Target, an ACT domain-containing protein from the TACK group: MINLLGVVARLTMDGKRYALITALGRDRPGLIAGLTTAVAEVGGNIEDLDEVVMRGVFVMNMLVSLEGSTSLDELRSHVVKRGEELGLKVEVYDPQEQGWMQ

Starting design, a 91-residue minibinder: MRRRRRGSRSRREREEDDERWLEDLIALFKKNLKRFKRAVKDFRRYARAGDRERARKFRRRLMMLFAFLISIFKEIAEVAEELLEIRERES

The predicted pose of the binder on its target:
């Protein structure tokens, strides 16, 4: 039986912390560029990105890895602020804490 | 922004905007639910075939689509709460 501590230790063995960022709002030019730039500014690496626009509604998510000293809270604060400037509601999840990622 | 000058829409206009937003969100939810169902089928296909690399990639896609569905659902719930508040103030 795999205990929870063993699963958590395995998830941190690659030396990367992960964040899953979702953004939702009315579609307009420059949304993807604005959010991806914000991630890059704090040293995040985009591992995966998906976006959908339908009926003028924009939704995007990014799986971001952090290898340096940037904390999840620092990433969250920066991208949430940028999202607000773009008219987007941004959520940042720790997928390991949520149990969505090993 | 401290000042709220641009928020002078009428109560009827706010309600109509929220209703349209809700309809758009539901359509977006349905679209992404279909994408999620497809990803489940692909995951099962590759997991059954023993293709661990592809199965792992589709598992990650499920995670990301699940996050889409959660975020859209949360916005639907917030809009529904706003509509209830608008109607309560009318009474």

The site consists mostly of target strands, with hydrophobic side chains such as L20, L24, V52, V57, V59 and L63 among charged ones such as R26, D48, D50 and K89. Target loops add R55 and W100. Two binder helices cover this surface. The first supplies W21, D24, L28 and R35, among others, and the second runs through M63, M64 and F68 to E78.

The structures and binding effects described here are computed predictions, not experimental measurements. Each mutant is made from the working design, the best so far, and compared with it.

## Mutant 1: positions 23 and 64

Given E to I at position 23 and M to Q at position 64, predicted binding drops sharply. Binder M64 rests against target D48, L49 and N61, with a backbone hydrogen bond to N61. Glutamine trades all this for a hydrogen bond to D48. Position 23 only grazes target R55 either way, so the lost packing at 64 is the likelier cause.

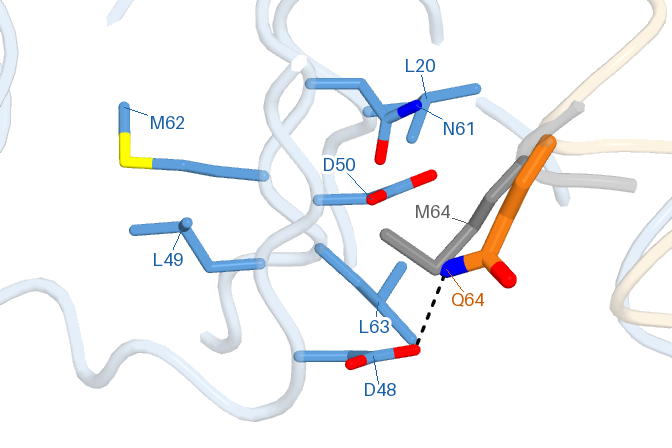
M to Q at position 64 near target D48, L49 and N61, with the old side chain gray, the new one orange and target residues blue. The close-ups each come from a single predicted structure, whose polar contacts are dashed; some don't hold up in repeat predictions, and the text doesn't count them.

## Mutant 2: positions 27 and 64

For the mutant with A to D at position 27 and M to W at position 64, binding is expected to deteriorate greatly. The binder cannot be placed reliably, so its new contacts are unknown. Aspartate may be a poor neighbor for target M54, which binder A27 touches, and tryptophan may be too bulky for the space M64 fills.

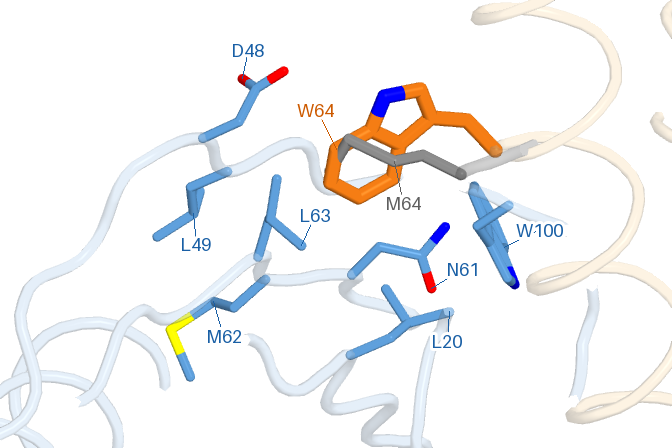
M to W at position 64, with target L20, D48, N61 and W100.

## Mutant 3: positions 35 and 68

R to Y at position 35 and F to Y at position 68 give a complex predicted to be looser than the working design's. Binder R35 forms a salt bridge with target D50, whereas Y35 finds no lasting partner. Binder Y68 keeps the phenylalanine's packing and adds hydrogen bonds to target D50 and the E51 backbone. These may not repay the lost charge pair and the cost of taking a hydroxyl out of water.

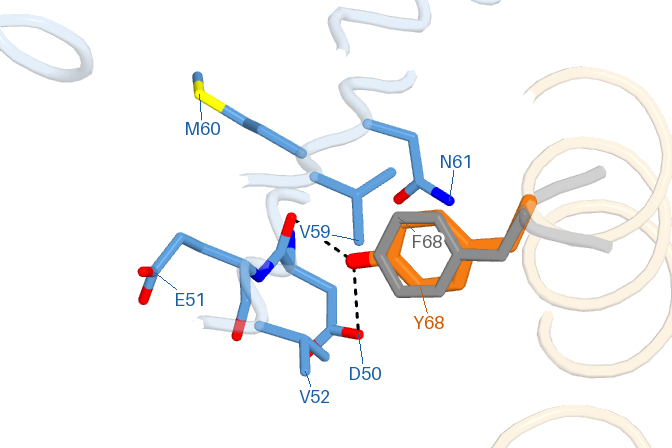
F to Y at position 68, with target D50, E51, V59 and N61.

## Mutant 4: positions 24 and 78

With D to F at position 24 and E to W at position 78, the modelled complex seems more loosely bound. Binder D24 pairs with target R26 and R55, and binder E78 with target K89. The new F24 lies against target M54, R55 and V57, while W78 hardly reaches K89. Aromatic bulk appears a poor substitute for these salt bridges, though the two effects cannot be separated.

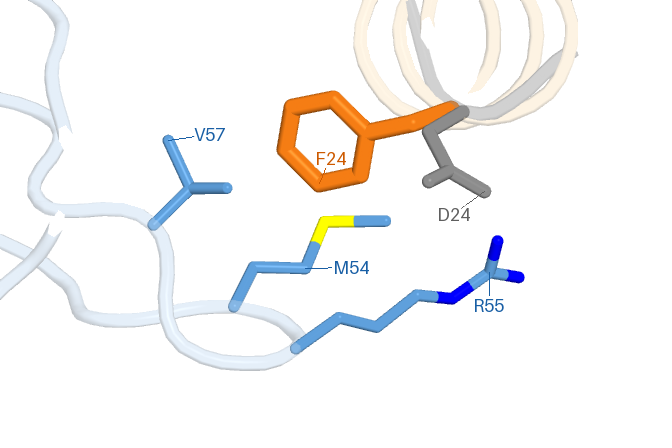
D to F at position 24, with target M54, R55 and V57 and the old binder superimposed on the new pose.

## Mutant 5: positions 64 and 72

Given M to F at position 64 and I to N at position 72, computed binding drops. Binder F64 retains the methionine's partners and adds target L20, D50 and L63. Position 72 only brushes target L24 before and after. These contacts do not explain the decline, but a rigid ring may fit less comfortably than flexible methionine.

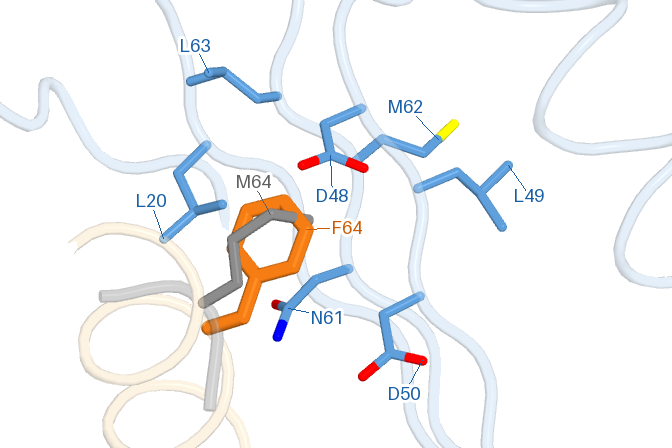
M to F at position 64, with target L20, D48, D50, N61 and L63.

## Mutant 6: positions 23 and 28

For the mutant with E to L at position 23 and L to I at position 28, predicted binding improves. Binder L28 sits on target V52, V57 and V59. Isoleucine, which branches nearer the backbone, keeps these and adds M54, and binder I72 now meets target V59. Position 23 still only skims target R55. A closer hydrophobic fit at 28 is a plausible reason, although neither replacement is tested alone. Both enter the working design.

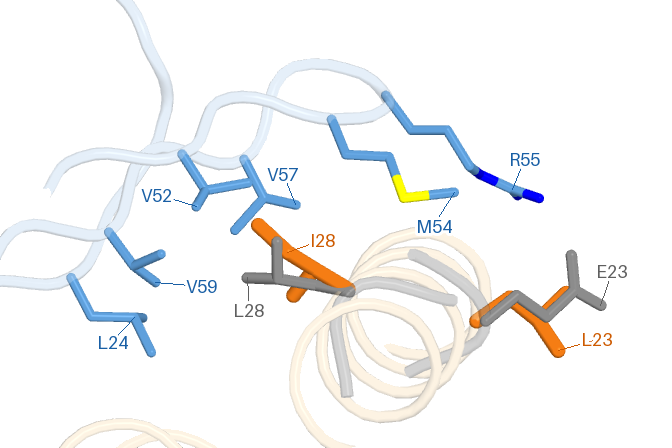
L to I at position 28 and E to L at position 23, with target V52, M54, R55, V57 and V59.

## Mutant 7: positions 35 and 63

R to K at position 35 and M to I at position 63 make the predicted complex far looser. Lysine keeps the positive charge but loses the salt bridge to target D50, perhaps for lack of reach. Binder M63 touches target L63, W100 and M101, of which the shorter isoleucine keeps only W100. Even conservative replacements can remove contacts.

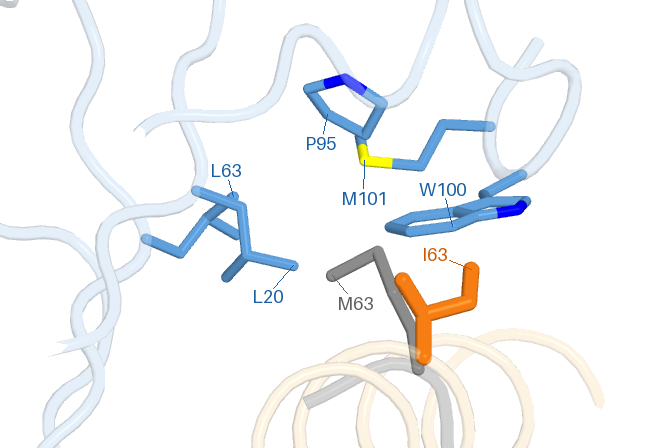
M to I at position 63, with target L63, W100 and M101.

## Mutant 8: positions 21 and 25

With W to F at position 21 and L to I at position 25, the computed complex seems less tightly bound. Binder W21 spans target L24, G25, R26 and V57, but the smaller ring covers only R26 and V57. Binder residue 25 also shifts from target L24 to V57. Both replacements withdraw from L24, which may account for the loss.

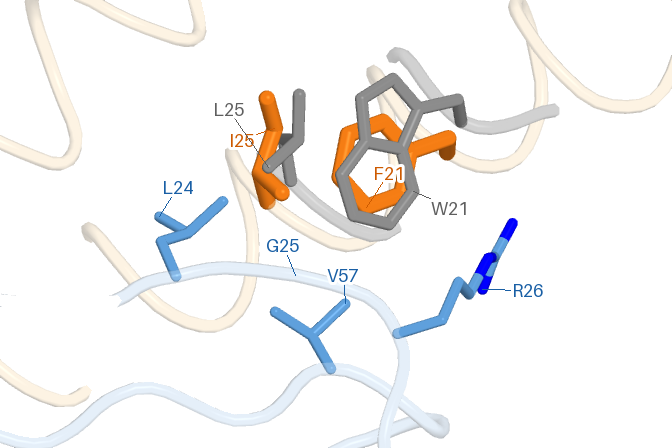
W to F at position 21 and L to I at position 25, with target L24, G25, R26 and V57.

## Mutant 9: positions 28 and 64

Given I to L at position 28 and M to F at position 64, predicted binding falls steeply. The restored leucine touches the same target residues as isoleucine here, so any difference between them is subtler than a change of partners. Binder F64 gains target L20, D50 and L63 but loses L49, and the salt bridge from binder D24 to target R26 disappears. As in mutant 5, the ring may unsettle the wider interface.

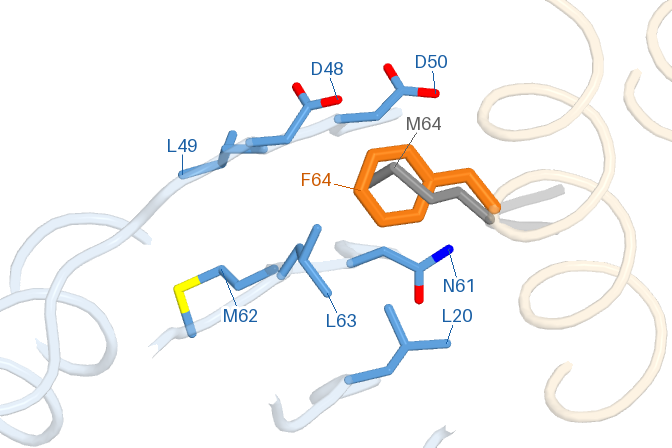
M to F at position 64, with target L20, L49, D50 and L63.

## Mutant 10: positions 1 and 64

For the mutant with M to H at position 1 and M to R at position 64, modelled binding deteriorates greatly. Position 1 has no stable contact in either form. Binder R64 makes a salt bridge to target D48 but leaves L49, while binder R60 stops packing against target D48 and L63. The new arginine may compete with R60 in a spot better suited to a nonpolar chain.

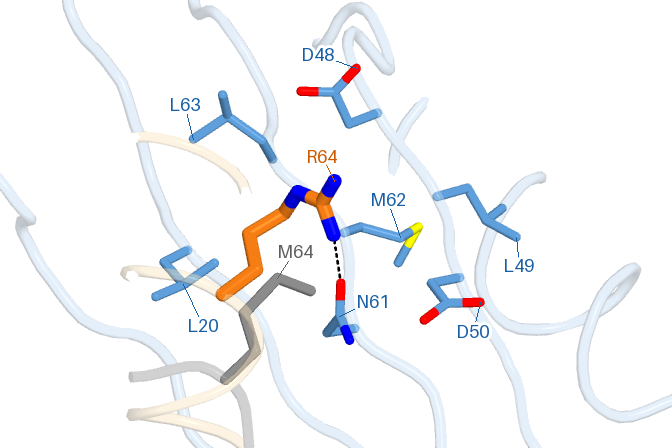
M to R at position 64, with target L20, D48, L49 and N61.

## Mutant 11: positions 3 and 23

R to K at position 3 and L to I at position 23 leave predicted binding about the same as the working design's. Position 3 makes no steady contact, and either side chain at 23 just brushes target R55, so there is probably little to disturb. Neither replacement is kept.

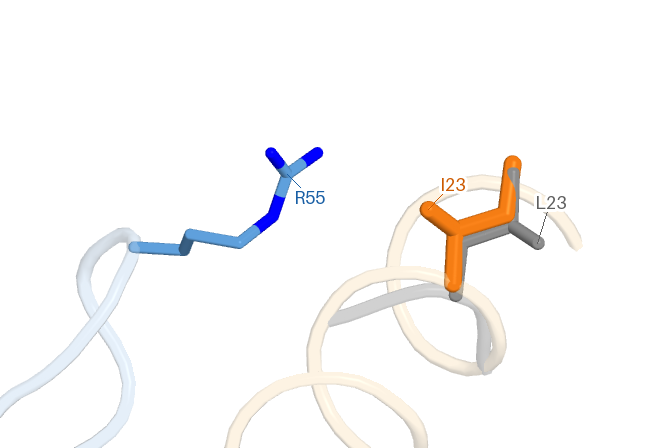
L to I at position 23, with target R55.

## Mutant 12: positions 1 and 63

With M to I at position 1 and M to W at position 63, the modelled complex seems more loosely bound. Position 1 remains uninvolved. Binder W63 keeps target L63 and W100 and adds L20 and P95, but gives up M101, and binder R60 loses its packing against target D48. A broad ring may follow this surface less well than methionine does.

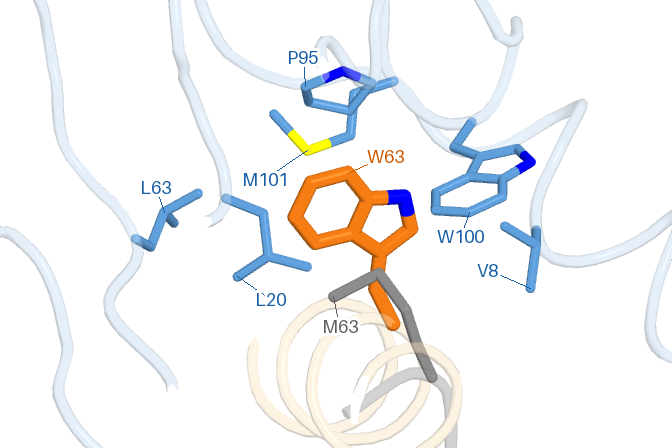
M to W at position 63, with target L20, L63, P95, W100 and M101.

## Mutant 13: positions 28 and 35

Given I to G at position 28 and R to L at position 35, computed binding drops sharply. No trustworthy arrangement of the complex emerges, so only the old contacts offer clues. Glycine has no side chain to cover target V52, M54, V57 and V59, and leucine cannot form a salt bridge with target D50. Either loss could be costly.

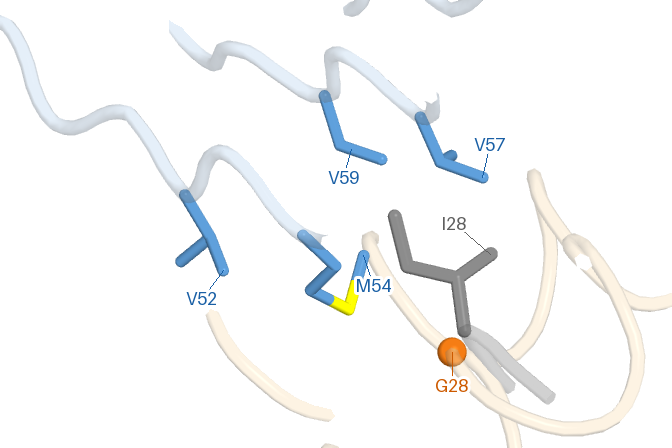
I to G at position 28, with target V52, M54, V57 and V59.

## Mutant 14: positions 35 and 63

For the mutant with R to H at position 35 and M to E at position 63, binding is predicted to deteriorate severely. The binder's placement is again uncertain. Histidine, short and mostly neutral, probably cannot replace arginine at target D50, and glutamate would bring a charge to the nonpolar target residues L63, W100 and M101.

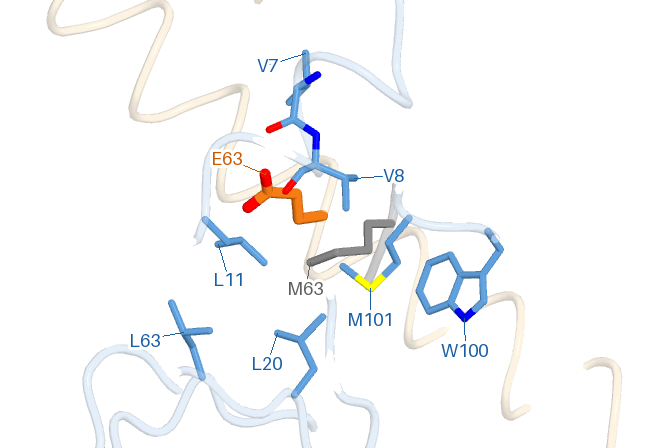
M to E at position 63, with target L20, L63, W100 and M101.

## Mutant 15: positions 1 and 21

M to H at position 1 and W to Y at position 21 yield a far looser predicted complex. Position 1 still has no steady partner. Like phenylalanine, tyrosine at 21 keeps target R26 and V57 but loses L24 and G25. Binder L25, I28 and K31 also lose packing, and binder R20 comes near the like-charged target R55. Tryptophan may therefore help seat the whole first helix.

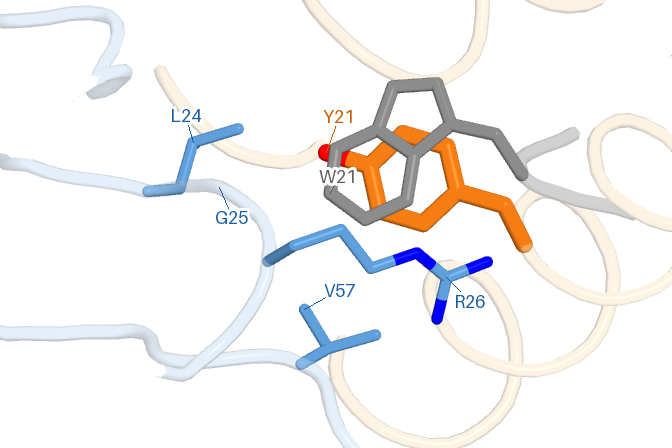
W to Y at position 21, with target L24, G25, R26 and V57.

## Mutant 16: positions 67 and 71

With A to T at position 67 and S to M at position 71, the modelled complex seems about as tightly bound as before. Binder T67 keeps alanine's contact with target L20 and adds hydrogen bonds to T22 and N61. Binder M71 gives up serine's hydrogen bond to target T22 and spreads across target T22 to L24 and K89 to E91. Losses elsewhere, including the salt bridge from binder D24 to target R26, may offset the gains. The working design is unchanged.

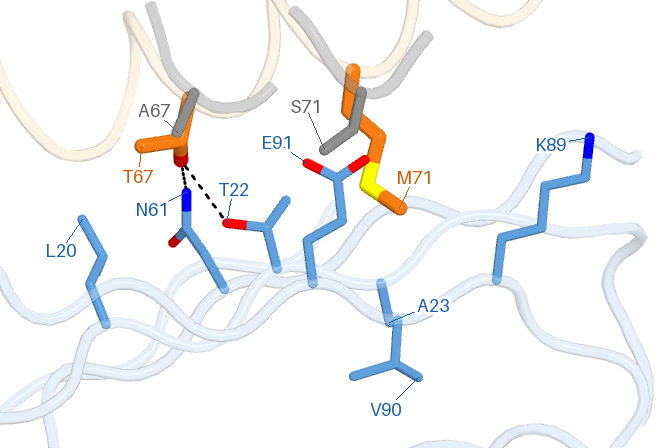
S to M at position 71 and A to T at position 67, with target L20, T22, N61, K89 and E91.

## Mutant 17: positions 1 and 32

Given M to L at position 1 and N to H at position 32, predicted binding drops. Position 1 again makes no lasting contact. Binder N32 hardly reaches target V52 and V59, whereas histidine settles against V52. Binder I28 loses that same valine and binder A27 loses target M54, so the new contact may displace better ones.

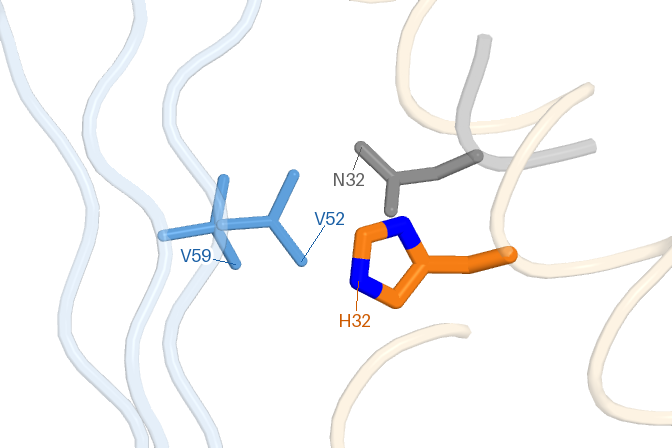
N to H at position 32, with target V52 and V59.

## Mutant 18: positions 66 and 68

For the mutant with F to K at position 66 and F to G at position 68, predicted binding improves. Binder K66 lies against target W100, as phenylalanine does. Glycine at 68 gives up packing against target D50, V59, M60 and N61, and only grazes T22 and N61. Meanwhile binder R61 gains a salt bridge to target D50, and binder A67 and S71 gain packing against target W100 and T22, respectively. Removing the ring may open D50 to R61 and let the helix settle, though the lysine could also contribute. Both replacements are kept.

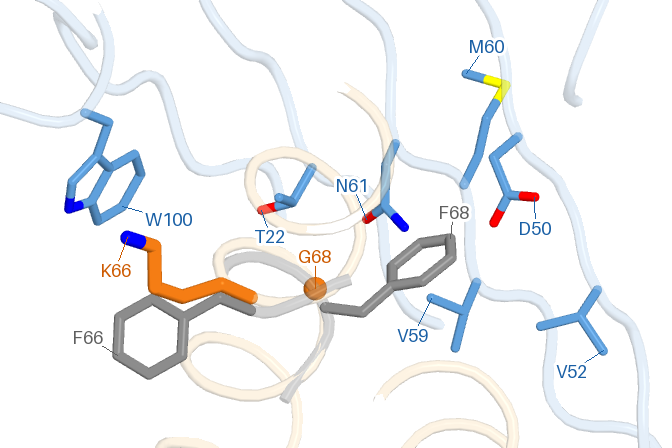
F to G at position 68 and F to K at position 66, with target T22, D50, V59, N61 and W100.

## What the predictions favor

The best design overall carries E to L at position 23, L to I at position 28, F to K at position 66 and F to G at position 68. Its interface is modelled with confidence, and it is predicted to bind more tightly than the starting design.

Final design: MRRRRRGSRSRREREEDDERWLLDLIAIFKKNLKRFKRAVKDFRRYARAGDRERARKFRRRLMMLKAGLISIFKEIAEVAEELLEIRERES

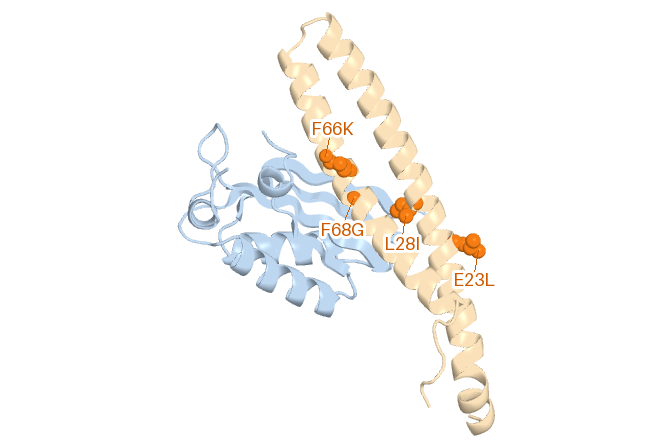
The whole final complex, with the target pale blue, the binder pale orange and side chains that differ from the start as orange spheres.

Because the replacements come in pairs, preferences at single positions are inferences. On the binder's first helix, the predictions favor tryptophan at 21 over smaller rings, and isoleucine at 28 against target V52, M54, V57 and V59. Complementary charges accompany them: aspartate at 24 for target R26 and R55, and arginine at 35 for target D50.

On the second helix, they favor flexible, nonpolar methionine at 63, against target L63, W100 and M101, and at 64, against target L20, D48, L49 and N61. Every mutant that alters either is predicted to bind less well. Lysine at 66 and glycine at 68 are favored together, while 67 and 71 tolerate a larger pair without gain. Salt bridges complete the interface, joining binder R60 to target D48, R61 to target D50, K74 to target E91, and E75 and E78 to target K89.

The predictions argue against shrinking residue 21, stripping the side chain from 28, replacing R35, exchanging the acidic pair at 24 and 78 for aromatics, and putting rings or polar groups at 63 or 64. On this target, a larger side chain often gains contacts while the rest of the binder loses some, so each replacement is best judged across the whole interface.